# Side-chain mutations in an antibody Fv against a DUF192 domain

The site on this DUF192 domain-containing protein mixes exposed nonpolar and aromatic side chains with charges of both signs, across a short helix, strands and several loops. A binder must cover the nonpolar surface while accommodating the polar groups that border it.

Target sequence: MSLEGNSGNSIKILAEIADEPEAHARGLMLREALPEGEGMLFIFSDESPRSFWMKNTLIPLDILFFDAAGGWVSGVTIPPCEADPCRGYPSQNPAKYALEIPAGSIEKWGLDEGWKLEISN

Starting Fv: VH: EVQLVESGGDLVKPGGSLKLSCAASGFTFFFYEMSWVRQTPDKRLEWVATIENVKGKTYYPDSVKGRFTISRDNAKNTLYLQMSSLKSEDSAMYYCARREVKMRIGFDYWGQGTLVTVSA VL: DIVMTQSPSSLTVTAGEKVTMSCTSSQSLLDEDGIIGYLTWYQQKPGQPPKVLIYWASTRYSGVPDRFTGSGSGTDFTLTISSVQAEDLAVYYCQNMLNNRFTFGGGTKLELK

Predicted starting complex, target first:
């Protein structure tokens, strides 16, 4: 899969797919590292508000939300939750896709509203 | 296939003790927080205990705190509820339920329950 | 603890009718971002354990038919069934998912005439 920018920039990401309830529940729980260029793509059945929290996730992540057309919804850098209560990190508008990638990717690649999700074969 | 199978429900006298078990299969047990939720004869649902999957921290409502102890054995994929000082108000169907953590969806799978009756 | 109150306690309707039931919480179920209401609806059919129907107030769980719609936020929530089917005979419960002291509403029993 890839992220496509307005200026023709393209970033390839080798993503694990989370498209079933247990995979959604697991996420990147207890992972000690996530290499650059890798991630997890959450696929939901509909376009709705989404919310993630970082309980049991050991590494900081960037999370990107996209609508059903692959259009940018929102993105945020999220730290691990050190102590209860944990904060939820919602999409700013309804989303069908969420992408978790290493923290700092948004800043490094300048990801913003001009970027789209492309799920390629 | 996800399965949660409760056992150990029985008829006990007030002040008595009972240990419930829940055998889990068809999913990665360690990835879920586990809970006990009871349904009283009037069909009310009441959460009675939760145990976290990673840190093992436990939570209870005031109605059972100090009398009930939840525990889990991840090697055996089994959840337990040790009940003591039982009261007639504790009579209920006891469900084992798993709790999804990442998105706070709720108790996304429940067993069939085991019946506890506390009667003189 | 957050008190969850459901009304009505029961409904009797004809298949195909629209049904609306309500759930209120004693405290807002919005977390600090103010976007998501952490309210879950369960359906419990006779002789079965409860099953998740709607989460985050309005998001359908996987496999739930489109006729089920959750709405509301803050403290006031509604479950709507747009055209009741025979298989929808159940008790419906709302539940607080904002914190780790989970509380349930008293339930709304749906009966078919």
């Amino acid at each position: 899969m890839s992220l496509e920018g307005n200026s023709g920039n393209s970033i390839k990401i080798l993503a694990e797919i989370a498209d079933e309830p247990e995979a959604h529940a697991r996420g990147l729980m207890l992972r000690e590292a996530l290499p650059e260029g890798e991630g997890m793509l959450f696929i939901f059945s509909d376009e709705s508000p989404r919310s993630f929290w970082m309980k049991n996730t050991l590494i900081p992540l960037d999370i990107l939300f996209f609508d059903a057309a692959g259009g940018w919804v929102s993105g945020v850098t999220i730290p691990p939750c050190e102590a209860d209560p944990c904060r939820g990190y919602p999409s700013q508008n309804p989303a069908k896709y969420a992408l978790e990638i290493p923290a700092g990717s948004i800043e490094k690649w300048g990801l913003d509203e001009g970027w789209k999700l492309e799920i390629s074969n | 296939e996800v399965q949660l199978v409760e056992s150990g429900g029985d008829l006990v006298k007030p002040g008595g003790s009972l240990k419930l078990s829940c055998a889990a299969s068809g999913f990665t047990f360690f990835f879920y927080e586990m809970s006990w939720v009871r349904q009283t004869p009037d069909k009310r649902l009441e959460w009675v205990a939760t145990i976290e999957n990673v840190k093992g921290k436990t939570y209870y409502p005031d109605s059972v705190k100090g009398r009930f102890t939840i525990s889990r054995d991840n090697a055996k994929n089994t959840l337990y509820l040790q009940m003591s000082s039982l009261k007639s108000e504790d009579s209920a169907m006891y469900y084992c339920a798993r709790r999804e953590v990442k998105m706070r969806i709720g108790f996304d799978y429940w067993g069939q329950g085991t019946l506890v009756t506390v009667s003189a | 603890d957050i008190v969850m109150t459901q009304s009505p306690s029961s409904l009797t309707v004809t298949a195909g009718e629209k049904v609306t039931m309500s759930c209120t919480s004693s405290q807002s179920l919005l977390d600090e971002d103010g976007i998501i209401g952490y309210l879950t609806w369960y359906q419990q059919k006779p002789g079965q354990p409860p099953k998740v129907l709607i989460y985050w107030a309005s998001t359908r769980y996987s496999g739930v038919p489109d006729r089920f719609t959750g709405s509301g936020s803050g403290t006031d929530f509604t479950l709507t069934i747009s055209s009741v089917q025979a298989e929808d005979l159940a008790v419906y419960y709302c539940q607080n998912m904002l914190n780790n002291r989970f509380t349930f509403g008293g339930g709304t029993k749906l009966e078919l005439k």

Numbering is sequential along each chain. Binder residues are marked VH or VL, and each mutant is compared with the working design, the best one so far. All structures and binding changes are computational predictions, with no laboratory measurement behind them.

## VH F to L at position 31

This CDR-H1 mutation is predicted to be tolerated, with no clear gain. Leucine retains the phenylalanine's packing against target R26 and M29 and also reaches target E22, while VH T28 loses its backbone hydrogen bond to that glutamate. An aliphatic side chain appears sufficient here. The starting sequence remains the working design.

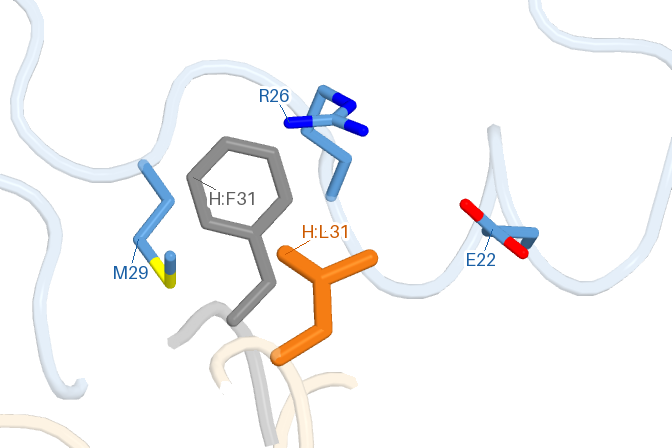
VH F to L at position 31 beside target E22, R26 and M29, with the old side chain gray, the new one orange and target residues blue. Throughout, dashed lines are the polar contacts of just the one model drawn; the description keeps to bonds found in a majority of the models.

## VH F to V at position 27 and R to F at position 99

The double mutant is predicted to bind far better and becomes the working design. Position 27, in CDR-H1, only grazes target E22 with either residue. In CDR-H3, VH R99 lies close to target K55, whereas the phenylalanine makes no persistent target contact. Relief of repulsion between the positive charges is a plausible cause, although neither mutation is tested alone.

Elsewhere, VH Y32 gains a hydrogen bond to target E22, VL Y38 replaces VH V101 against target W53, and VH K102 leaves target A25.

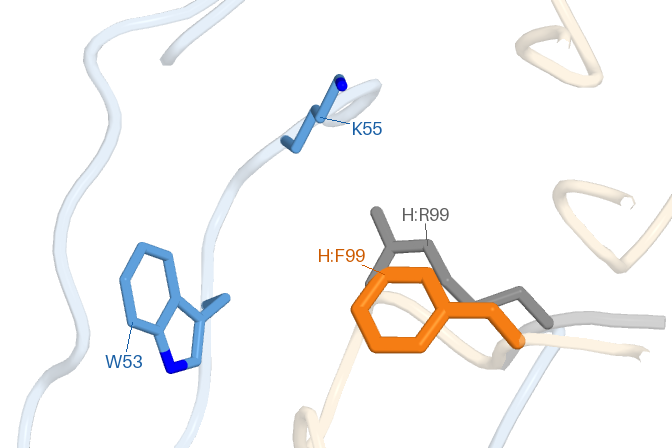
VH R to F at position 99, shown with target W53 and K55.

## VL D to Y at position 33

Predicted binding is essentially unchanged, and the mutation is not kept. In CDR-L1, the aspartate forms a salt bridge with target R87 and rests on target P90. Tyrosine gives up the bridge but lies against both target Y89 and P90, so added packing may offset the lost charge pair. VH Y32 also loses its hydrogen bond to target E22.

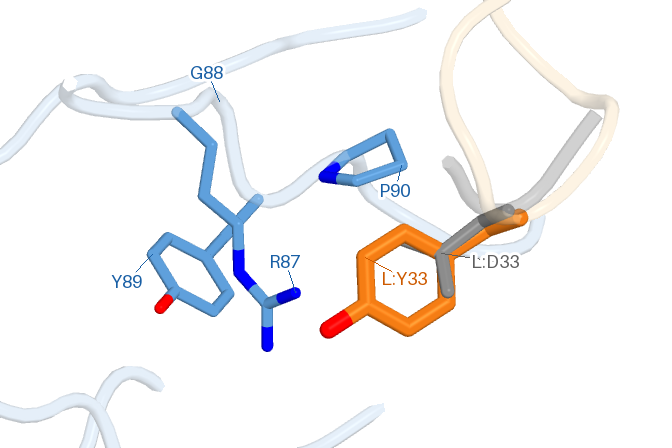
VL D to Y at position 33, shown with target R87, G88, Y89 and P90.

## VH Y to S at position 32

This mutant is predicted to bind far worse and is discarded. The CDR-H1 tyrosine packs against A25 on the target helix and hydrogen-bonds to target E22, while serine holds no lasting contact. VH T28 also loses its hydrogen bonds to target E22, and VH F30 leaves target M29. The spread of these losses suggests that the ring helps seat the whole loop.

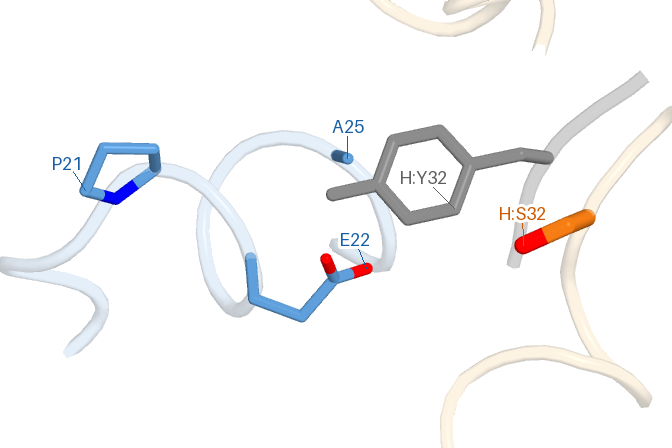
VH Y to S at position 32, shown with target P21, E22 and A25.

## VL W to Y at position 56

The predicted effect is positive, and the mutant becomes the working design. Both rings pack from CDR-L2 against target P49, R50 and S51, but tyrosine adds a hydrogen bond to the backbone of target S51. VH M103 also gains contact with target F52. The benefit probably comes from satisfying a polar backbone group while preserving aromatic cover of the loop.

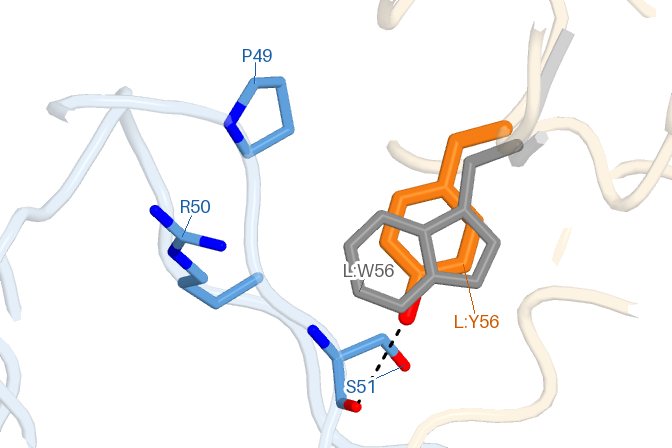
VL W to Y at position 56, shown with target P49, R50 and S51.

## VH F to Y at position 30 and VL D to A at position 33

Together these mutations are predicted to be damaging, and neither is retained. VH F30 contacts target M29 and L30, whereas tyrosine keeps only the leucine contact. VL A33 loses the salt bridge to target R87 and, unlike the earlier tyrosine, offers little packing in return. VH T28 also loses its hydrogen bonds to target E22, which now pairs with VH R98. Either mutation could be responsible.

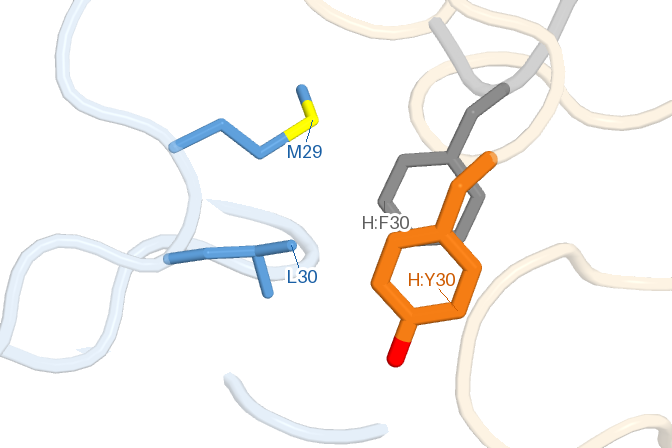
VH F to Y at position 30, shown with target M29 and L30.

## VH T to K at position 28 and VL N to R at position 100

The mutant is predicted to bind worse, so the working design stands. In CDR-H1, lysine forfeits the threonine's hydrogen bonds to target E22 and brings a positive charge near target R26. In CDR-L3, arginine converts a hydrogen bond with target D84 into a salt bridge, but approaches target K55. Both mutations introduce possible repulsion, and this mutant cannot separate their effects.

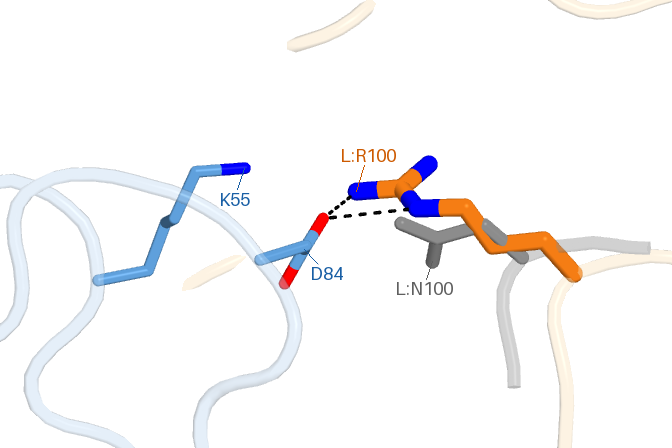
VL N to R at position 100, shown with target K55 and D84.

## VL Y to M at position 55

This framework mutation is predicted to be neutral and is not adopted. Tyrosine only brushes target R50, and methionine has no regular target contact, so there seems to be little to lose. Nearby, VL D31 replaces VL D33 against target P90, and VL Y38 loses its hydrogen bond to target W53.

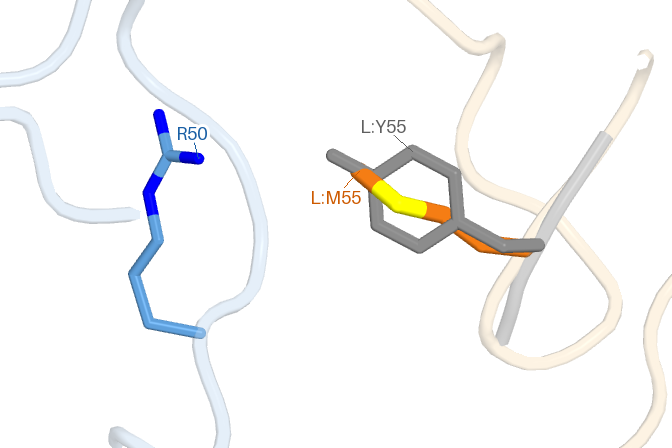
VL Y to M at position 55, shown with target R50.

## VL N to K at position 100

The mutant is predicted to bind about as well as the working design, which stays in place. Like arginine, lysine replaces the hydrogen bond to target D84 with a salt bridge and sits close to target K55. Attraction and repulsion may roughly cancel, and VH Y59 loses its own bond to target D84. This result points toward VH K28 as the liability in the earlier pair, although lysine is an imperfect stand-in for arginine.

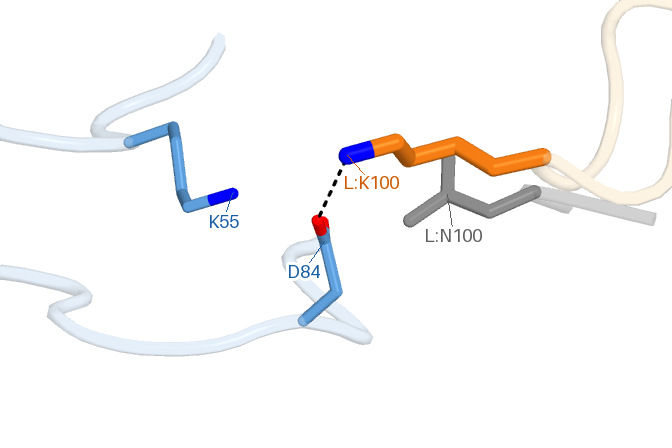
VL N to K at position 100, shown with target K55 and D84.

## VL E to D at position 32

Shortening this CDR-L1 side chain is predicted to be tolerated without benefit, and glutamate is kept. Both acids lie against target R87 and form a salt bridge with it. The long, flexible arginine can presumably reach a carboxylate at either distance.

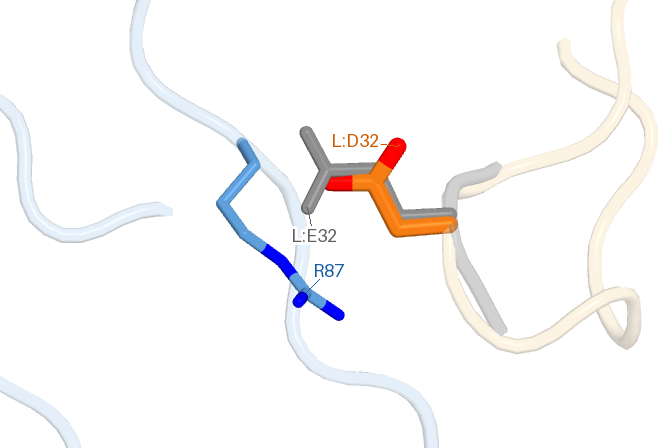
VL E to D at position 32, shown with target R87.

## VH V to P at position 54 and VL I to L at position 35

The predicted effect of this pair is negative, and it is set aside. In CDR-H2, valine packs against target L30 and N56, which proline scarcely reaches. In CDR-L1, leucine preserves the isoleucine's contacts with target P90 and Q92. VH T28 loses its hydrogen bonds to target E22, and VH F30 leaves target M29. Proline is the likelier cause, since it reduces packing and constrains the backbone.

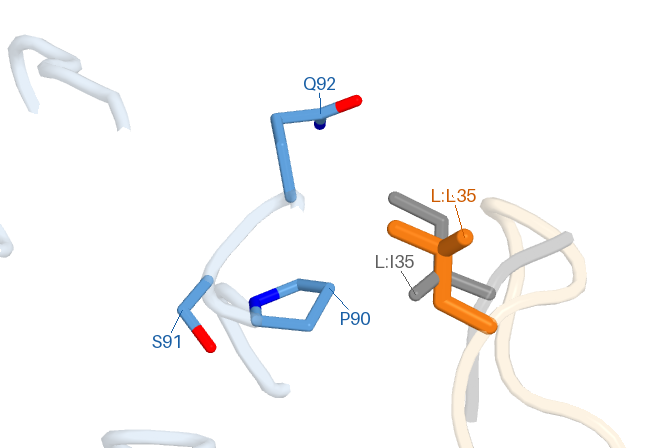
VL I to L at position 35, shown with target P90, S91 and Q92.

## VH Y to L at position 59

This mutation has no appreciable predicted effect and is not carried forward. The CDR-H2 tyrosine hydrogen-bonds to target D84, while leucine makes no sustained contact. The bond appears dispensable, perhaps because a new one forms between VH K55 and the backbone of target E82.

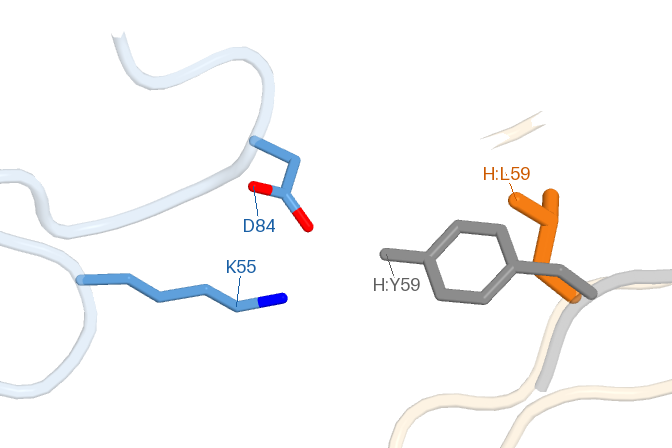
VH Y to L at position 59, shown with target K55 and D84.

## VL T to V at position 59

Valine is predicted to be tolerated, and the working design is unchanged. The CDR-L2 threonine makes only glancing contact with target S48 and P49, whereas the similarly sized valine packs against the proline. This extra nonpolar contact may be too peripheral to matter.

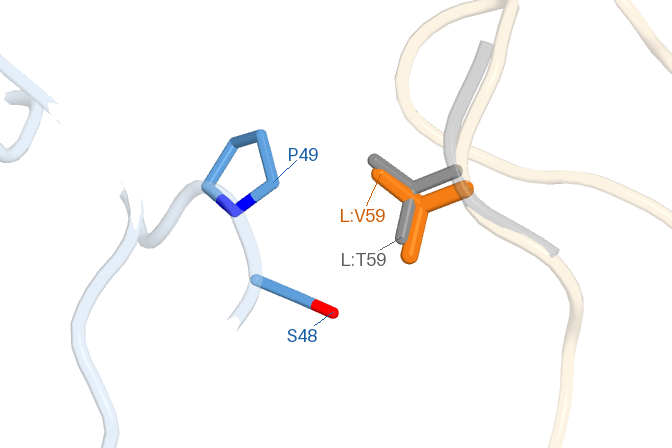
VL T to V at position 59, shown with target S48 and P49.

## VH Y to D at position 32 and E to N at position 100

This combination is predicted to be severely damaging and is rejected. VH Y32 and CDR-H3 residue VH E100 both pack against target A25, and their smaller replacements hardly meet it. VH F30 leaves target M29 and L30, and VH T28 loses its backbone bond to target E22. Given the serine mutant, loss of the tyrosine could account for the result, leaving the role of VH position 100 unresolved.

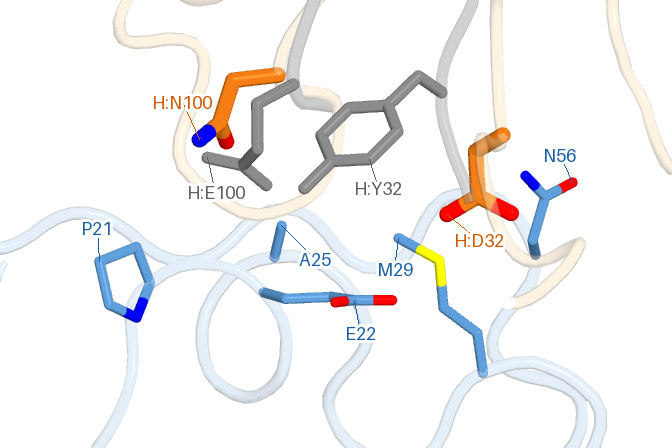
VH Y to D at position 32 and E to N at position 100, shown with target P21, E22, A25, M29 and N56.

## VH Y to K at position 32 and V to S at position 54

The mutant is predicted to bind much worse and is dropped. Lysine forms a salt bridge with target E22 but abandons the tyrosine's packing on target A25. Serine loses the valine's contact with target L30 and only skims target N56. VH T28 and F30 again lose contacts with target E22 and M29, respectively. The serine may contribute, but all replacements of VH Y32 are consistent with a need for its ring.

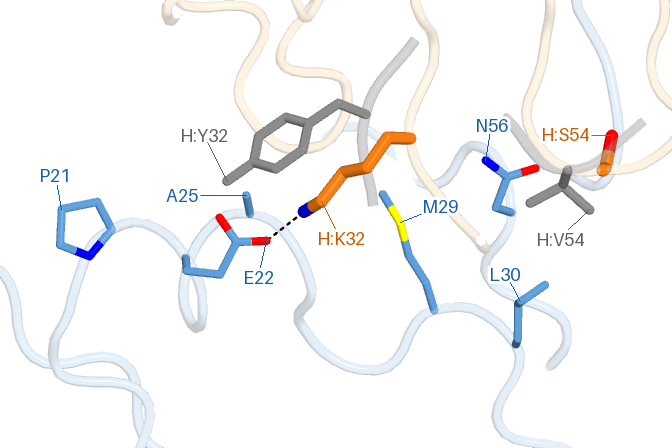
VH Y to K at position 32 and V to S at position 54, shown with target P21, E22, A25, M29, L30 and N56.

## VL I to L at position 35

On its own, this mutation is predicted to be neutral, and isoleucine is retained. Both isomers pack against target P90 and Q92, although VL Y38 loses its packing on target S51. The result supports the inference that VH P54 causes the penalty in the earlier pair.

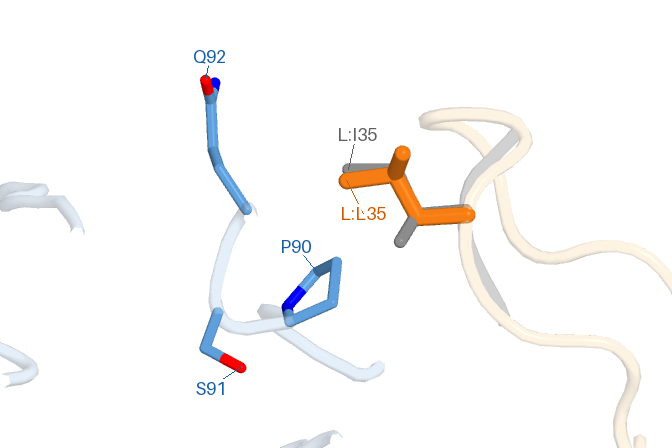
VL I to L at position 35, shown with target P90, S91 and Q92.

## The final design and what the site favors

The best design carries VH F to V at position 27, VH R to F at position 99 and VL W to Y at position 56. Its modelled interface is confident, and it is predicted to bind far better than the starting Fv.

Final Fv: VH: EVQLVESGGDLVKPGGSLKLSCAASGVTFFFYEMSWVRQTPDKRLEWVATIENVKGKTYYPDSVKGRFTISRDNAKNTLYLQMSSLKSEDSAMYYCARFEVKMRIGFDYWGQGTLVTVSA VL: DIVMTQSPSSLTVTAGEKVTMSCTSSQSLLDEDGIIGYLTWYQQKPGQPPKVLIYYASTRYSGVPDRFTGSGSGTDFTLTISSVQAEDLAVYYCQNMLNNRFTFGGGTKLELK

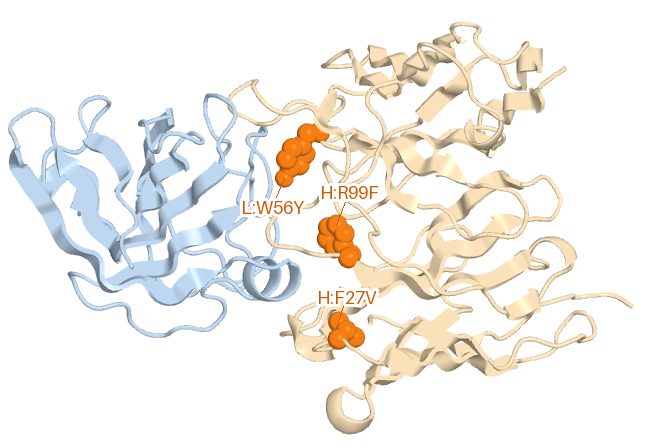
The final complex, with the target pale blue, the binder pale orange and side chains that differ from the start as orange spheres.

The predictions favor close packing on the target helix and the loop that follows it. Tyrosine at VH 32, against target A25, is the clearest requirement. Evidence from paired mutations also supports threonine at VH 28 for hydrogen bonding to target E22, and nonpolar F30 and V54 in VH for covering target M29 and L30. At VL 56, tyrosine is preferred to tryptophan, probably because it both packs and bonds to the target backbone.

In the model, VH K102, M103 and R104 and VL Y38 engage the aromatic patch of target F42, F44, F52 and W53, while VH E33 and E52 pair with target K55. These binder positions are not mutated, so their importance is inferred from contacts alone. VH 31 and 59 and VL 32, 33, 35, 55, 59 and 100 each accept a substitution with little predicted change.

The predictions argue against small or charged residues at VH 32 and, less firmly, proline at VH 54. They also favor keeping positive charge away from target K55 and R26 unless an acidic partner offsets it, as target D84 appears to do for lysine at VL 100.